A phenylalanine on a strand near the start of the target chain marks this binding site, which spreads across neighbouring strands and onto a helix. The target is a DUF7718 domain-containing protein from the Parcubacteria group, possibly just one domain of it, and the binder is a 116-residue nanobody. All structures and binding effects here are computational predictions, with no experimental measurements behind them.

Target sequence: MTKFVLTITPTDKIHVSFLQRKNKILKFSVHYTARVNKRWISVIRYDTAHKFWRIPHKHLFYIKKKPVIIFEKEQNYNTLFTKAYEDIKKNYQKYKENYLTNK

Starting nanobody: QVQLQESGGGLVQPGGSLRLSCAASGDPYSIVVMGWYRQSPGKQRELVATILLAAPGEHVYSVKGRFTISRENAKNAWYLQMNSLKPEDTGVYYCHATLKSDKESWGQGTQVTVSS

Computed backbone of the complex, before any changes:
């Protein structure tokens, strides 16, 4: 299992984990957290999670409403990991703004 | 167990170019992510560019289109090509590595000064 944290700014971090075998990702998580009100909070998480077993998904989090869960159509985990990693690196500020404004 | 040494900083006129180099010594197979960060006076350190090395596929990212991160095929060396430099790009540029053990290594930093 490979795990690392990418610090974008002192208040914005991307947590990445994946298990790979023979150059194929078997499971992963890509999770953006931000420092809000002196706490680290979840903003968006892509996950091949145990909770939904074989259906990859993303969680969009909000300060004052329930998270939204969106199922991903892509079944190739190498492709989905690349999409997730790229999406968060490019759009984390938008996701943080949506978190803070419940949109 | 990875040591990083930056080079290539200096004084440049607006519109000019610089290429920063980062040499890694120690155990290069332990490196998962390479990145370049910068810190301007009075501001927070920020990500400029990154390469994820330990996952399938190509994972090269730069915050600004004027900047390109790359690696030397003989490896253990990474570059930041900076084009069309502006005074706002002035700062200390750091090479950074994330290792398999979730440890990290920073270079000493190299000063880039863009002034008219």
């Amino acid at each position: 299992m490979t795990k690392f944290v990418l610090t974008i700014t002192p208040t914005d971090k991307i947590h990445v984990s994946f298990l790979q075998r023979k150059n194929k990702i078997l499971k992963f998580s890509v999770h953006y957290t931000a420092r809000v009100n002196k706490r680290w909070i979840s903003v968006i998480r892509y996950d091949t999670a145990h909770k939904f077993w074989r259906i990859p998904h993303k969680h969009l989090f909000y300060i004052k409403k329930k998270p939204v869960i969106i199922f991903e159509k892509e079944q190739n985990y190498n492709t989905l990991f690349t999409k997730a990693y790229e999406d968060i690196k490019k759009n984390y500020q938008k996701y943080k703004e949506n978190y803070l404004t419940n949109k | 167990q990875v040591q990083l040494q930056e080079s290539g900083g200096g004084l440049v006129q607006p519109g000019g170019s610089l290429r920063l180099s980062c040499a890694a010594s120690g155990d290069p197979y332990s490196i998962v992510v390479m990145g370049w960060y910068r810190q301007s006076p009075g501001k927070q350190r920020e990500l400029v560019a990154t390469i994820l090395l330990a996952a399938p596929g190509e994972h090269v990212y730069s915050v600004k289109g004027r900047f390109t991160i790359s690696r030397e095929n003989a490896k253990n060396a990474w570059y930041l090509q900076m084009n069309s430099l502006k005074p706002e790009d002035t700062g200390v540029y750091y090479c950074h590595a994330t290792l398999k053990s979730d440890k990290e290594s920073w270079g000493q930093g190299t000063q880039v000064t863009v002034s008219s």

Numbering runs sequentially along each chain, without an antibody scheme. That phenylalanine is the target's Phe4. Every edit is in the binder, and each mutant is made from and compared with the current lead, initially the starting nanobody.

What does V32E do in CDR1? The modelled interaction gets much weaker, and the mutant cannot be placed reliably on the target. The binder's Val32 rests against the target's Thr2 and Phe4. Glutamate brings a charge to that aromatic surface, where shedding water is probably costly.

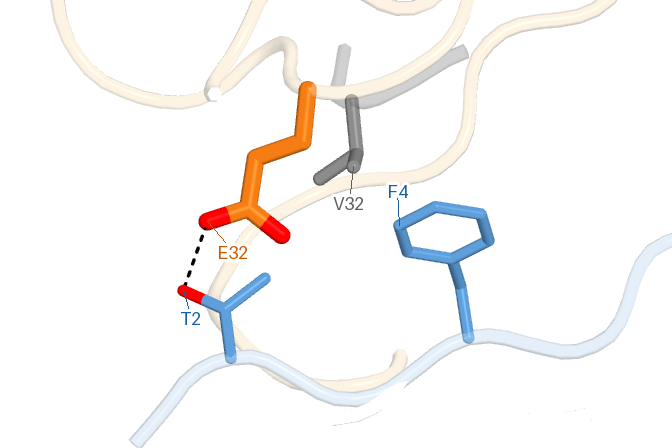
V32E beside Thr2 and Phe4, with the old side chain gray, the new one orange and target residues blue. Here and below, any dashes link polar atoms that lie close in one sampled model; the text counts only contacts that most of the models share.

How does D102Y fare in CDR3? The modelled interaction stays about the same, so the edit is not kept. Asp102 only grazes the target's Lys3, Phe4 and Val5, while tyrosine lies firmly against them. The fuller contact brings no evident benefit.

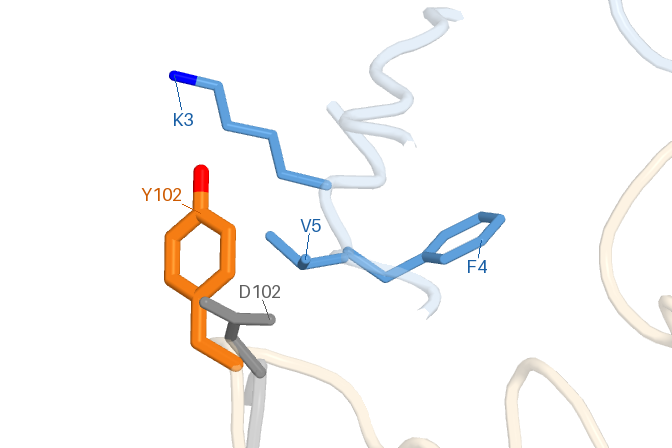
D102Y with the target's Lys3, Phe4 and Val5.

What happens with L52N in CDR2? It greatly weakens the modelled interaction and leaves the binding position uncertain. Leu52 sits among the target's Phe4, Phe81 and Tyr85, bridging strand and helix. Asparagine is similar in size, but its polar amide likely suits these rings poorly.

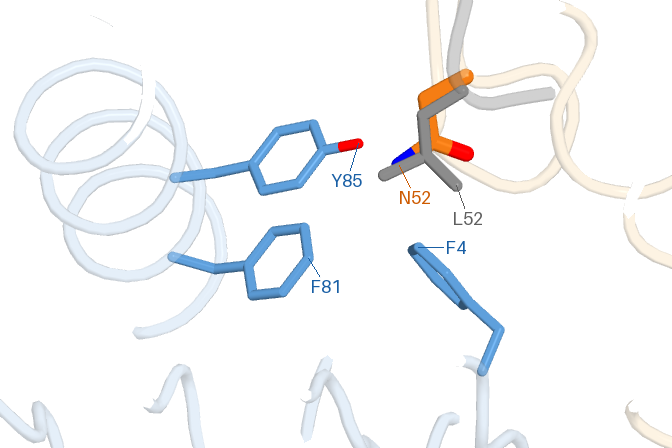
L52N, laid onto the earlier design's pose, with the target's Phe4, Phe81 and Tyr85.

And L52R, at the same position? The modelled interaction is far weaker, with no dependable pose. Arginine can stack on aromatic rings, but here its length and charge probably fit badly in the nonpolar space that leucine fills.

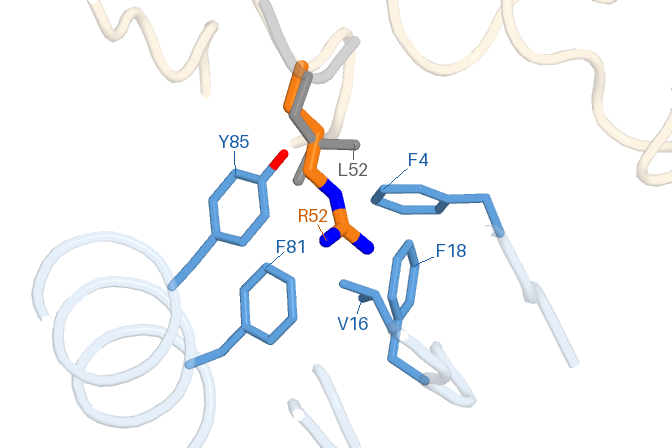
L52R, laid onto the earlier design's pose, with the target's Phe4, Val16, Phe18, Phe81 and Tyr85.

What comes of V32L in CDR1? The modelled interaction gets stronger, and this mutant becomes the current lead. Leucine meets the target's Thr2 and Phe4 just as valine did, while the binder's Tyr61 loses touch with the target's Lys90. The contacts alone do not explain the gain, though a longer nonpolar side chain may cover Phe4 better.

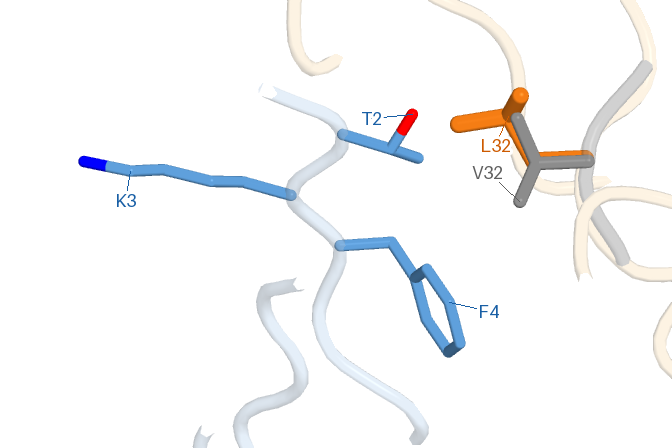
V32L with the target's Thr2, Lys3 and Phe4.

Where does L52W take the design? To a much weaker modelled interaction. Tryptophan keeps leucine's aromatic partners and reaches the target's Leu6 and Val16, and the binder's Val33 also meets Leu6. However, the binder's Ala55, Pro56 and His59 lose contact with Phe81, Asn78 and Tyr85, respectively. The bulky ring may push CDR2 away from the helix.

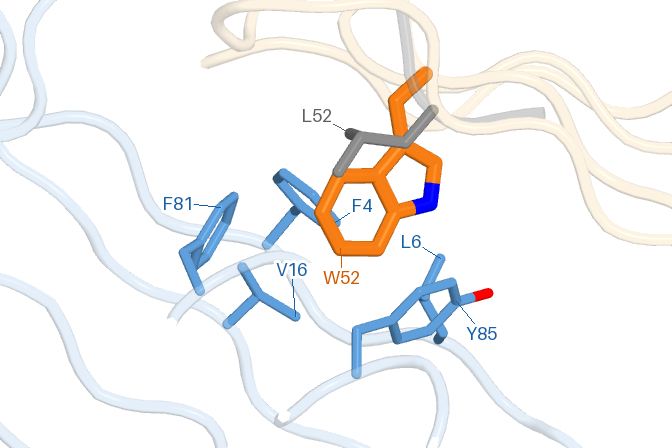
L52W with the target's Phe4, Leu6, Val16, Phe81 and Tyr85.

What is the effect of T50V in CDR2? The modelled interaction weakens sharply, and no trustworthy pose emerges. In the current lead, Thr50 touches the target's Lys89. Valine has nearly the same shape but lacks the hydroxyl, suggesting that polarity matters here, although the contacts show no hydrogen bond to account for it.

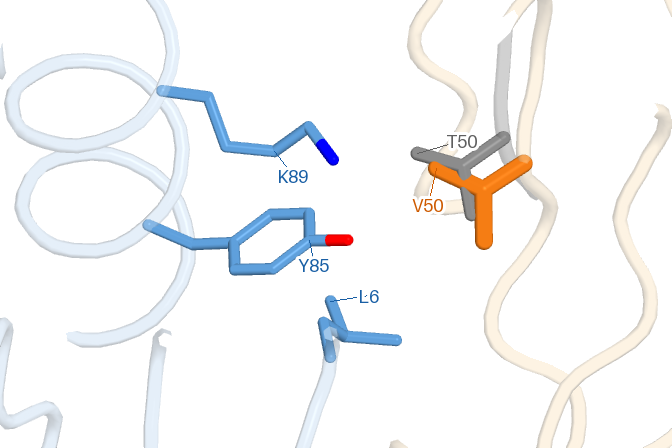
T50V with the target's Leu6, Tyr85 and Lys89.

How does the complex respond to P56I? With a far weaker modelled interaction and an uncertain placement of the binder. Pro56 in CDR2 nestles against the target's Gln20, Asn23, Ile25 and Asn78. Isoleucine is also nonpolar, but lacks the backbone-restraining ring that may shape this loop.

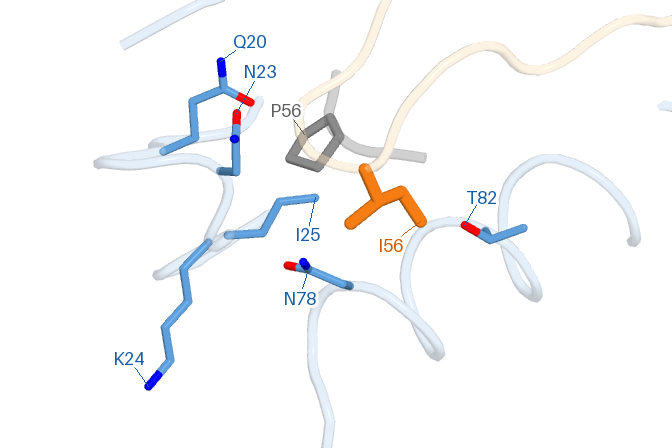
P56I with the target's Gln20, Asn23, Lys24, Ile25, Asn78 and Thr82.

What about A55G, next door? The modelled interaction gets weaker. Ala55 presses on the target's Phe18 and Phe81, whereas glycine only brushes Phe18 and Gln20. The binder's Ala54 now reaches Phe18 but loses its backbone hydrogen bond to the target's Gln20, and the binder's His59 leaves Phe81. Removing the methyl group probably costs both packing and loop stiffness.

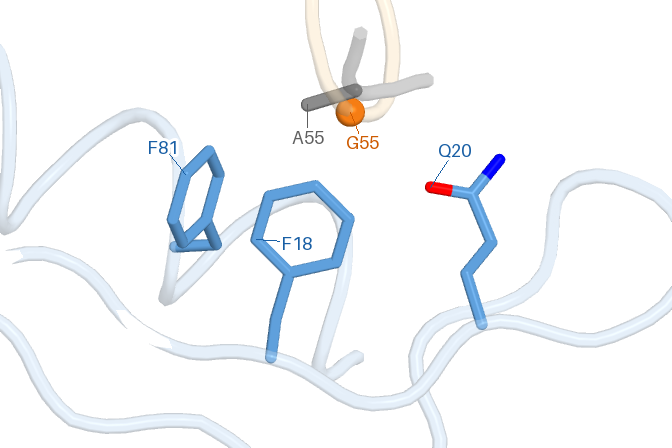
A55G with the target's Phe18, Gln20 and Phe81.

What does P56S change? The modelled interaction becomes much weaker. Of proline's partners, serine retains only the target's Asn78, and the binder shifts. Its Leu32 gains contact with Phe18, and its Ala55 meets and hydrogen-bonds to Gln20, but framework residues Tyr37 and Gln44 come away from the target's Thr7 and Pro10. A small, flexible residue seems unable to hold the original arrangement.

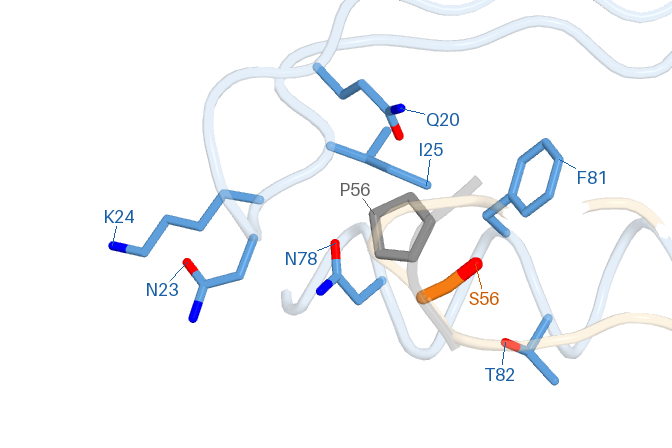
P56S with the target's Gln20, Asn23, Lys24, Ile25, Asn78, Phe81 and Thr82.

How does L52F play out? A large drop in the modelled interaction follows. Phenylalanine keeps the target's Phe4, Phe81 and Tyr85 and adds Leu6. Elsewhere, the binder's Val33 meets Leu6, its Leu47 meets Lys89, and its Thr50 hydrogen-bonds to Tyr85. Yet, as with tryptophan, Ala55 parts from Phe81 and His59 from Tyr85. The space appears to need leucine's shape as well as its nonpolar character.

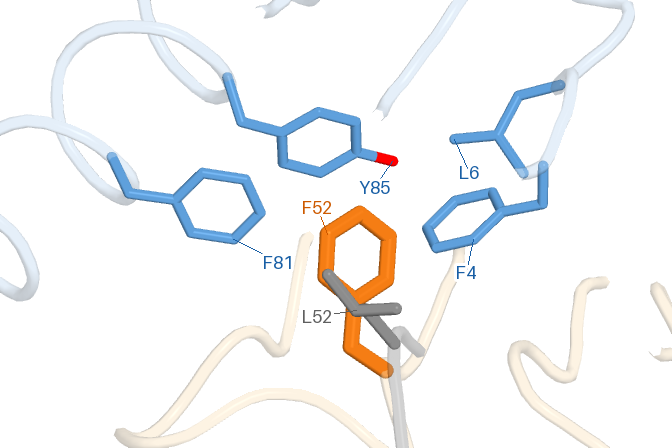
L52F with the target's Phe4, Leu6, Phe81 and Tyr85.

What follows from A54P in CDR2? A weaker modelled interaction. Proline preserves alanine's backbone hydrogen bond to the target's Gln20 and adds contact with Phe18, while the binder's Thr50 gains a hydrogen bond to the target's Lys89. These contacts do not explain the decline; the ring may strain the loop at this position.

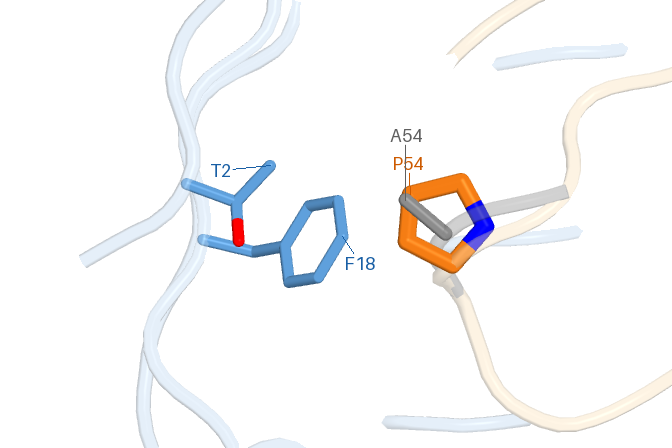
A54P with the target's Thr2 and Phe18.

How does H59T compare with the current lead? Its modelled interaction is weaker. His59 in CDR2 lies along the target helix against Phe81, Thr82 and Tyr85, but threonine reaches only Tyr85. The shorter side chain probably cannot replace the broad face of the histidine ring.

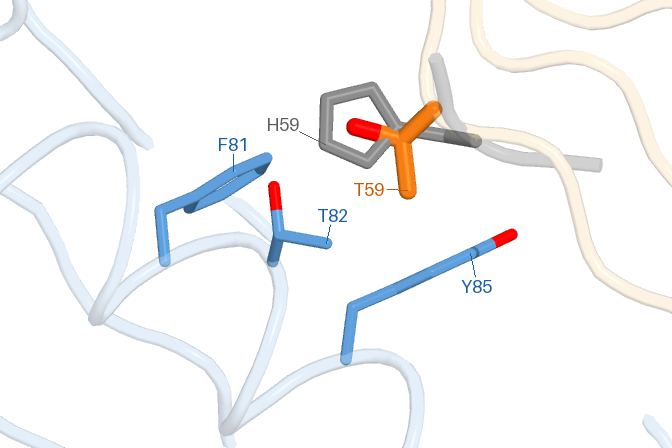
H59T with the target's Phe81, Thr82 and Tyr85.

What does P56F bring? The modelled interaction weakens, though less than with isoleucine or serine. Phenylalanine keeps the target's Ile25 and Asn78 and gains Phe81, but gives up Gln20 and Asn23. The binder's Ala55 and His59 both lose Phe81, and Ala54 loses its hydrogen bond to Gln20. The new ring's packing may only partly make up for a disturbed loop.

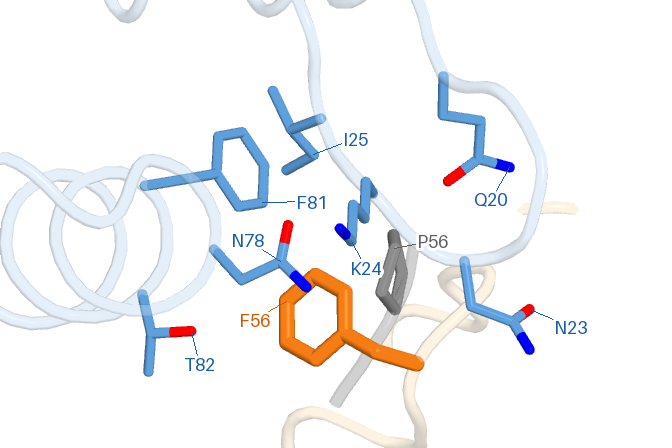
P56F with the target's Gln20, Asn23, Lys24, Ile25, Asn78, Phe81 and Thr82.

What is the result of A54D? It strengthens the modelled interaction, and the mutant becomes the current lead, carrying V32L with it. Aspartate keeps the backbone hydrogen bond to the target's Gln20, while the binder's Ala55 loses Phe81 and its Pro56 loses Gln20. No new contact explains the gain. Aspartate may suit the turn, or its charge may complement this lysine-rich target.

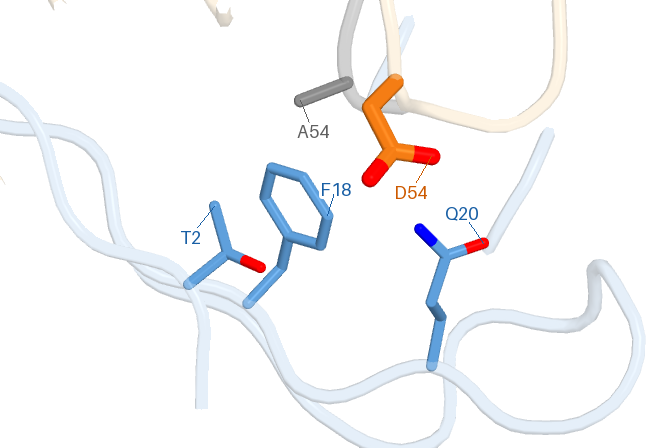
A54D with the target's Thr2, Phe18 and Gln20.

What does T98Y do in CDR3? It leaves the modelled interaction essentially unchanged and is not carried forward. Thr98 makes only light contact with the target's Phe4 and Val5 in the current lead, and tyrosine settles against both. As at position 102, extra aromatic packing along this strand seems to add little.

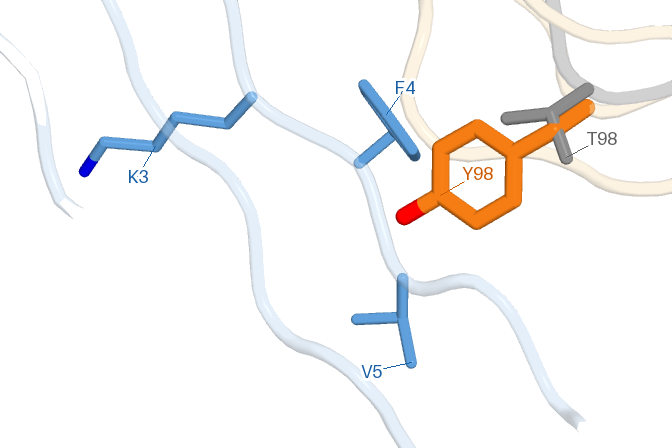
T98Y with the target's Lys3, Phe4 and Val5.

Which design comes out best overall? It is V32L+A54D, whose modelled interaction is much stronger than that of the starting nanobody and whose interface is predicted with confidence.

Final nanobody: QVQLQESGGGLVQPGGSLRLSCAASGDPYSILVMGWYRQSPGKQRELVATILLDAPGEHVYSVKGRFTISRENAKNAWYLQMNSLKPEDTGVYYCHATLKSDKESWGQGTQVTVSS

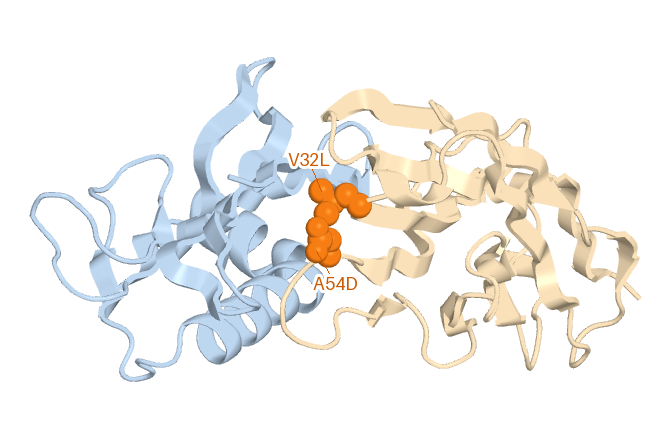
The whole final complex, with the target pale blue, the binder pale orange and the side chains that differ from the start as orange spheres.

What does this target want from a binder? The predictions favor nonpolar, nonaromatic side chains around its Phe4: leucine at binder position 32, alongside Val33, and leucine at 52 to bridge to the target's Phe81 and Tyr85. In the rest of CDR2, they favor threonine at 50, aspartate at 54 with its backbone bonded to Gln20, alanine at 55 against Phe18, proline at 56 against Asn23, Ile25 and Asn78, and histidine at 59 along the helix.

The framework also carries part of the predicted interface, although no edit tests it. The binder's Tyr37 and Tyr61 hydrogen-bond to the backbones of the target's Thr7 and Lys89, its Leu47 pairs backbone to backbone with Ile8, and its Gln44 rests on Pro10.

The predictions argue against a negative charge at 32, polar, charged or aromatic replacements at 52, valine at 50, proline at 54, smaller side chains at 55 or 59, and giving up Pro56. Tyrosine at 98 or 102 is tolerated without a predicted gain. Overall, they favor a close fit that keeps CDR2 seated against the helix over simply adding contacts.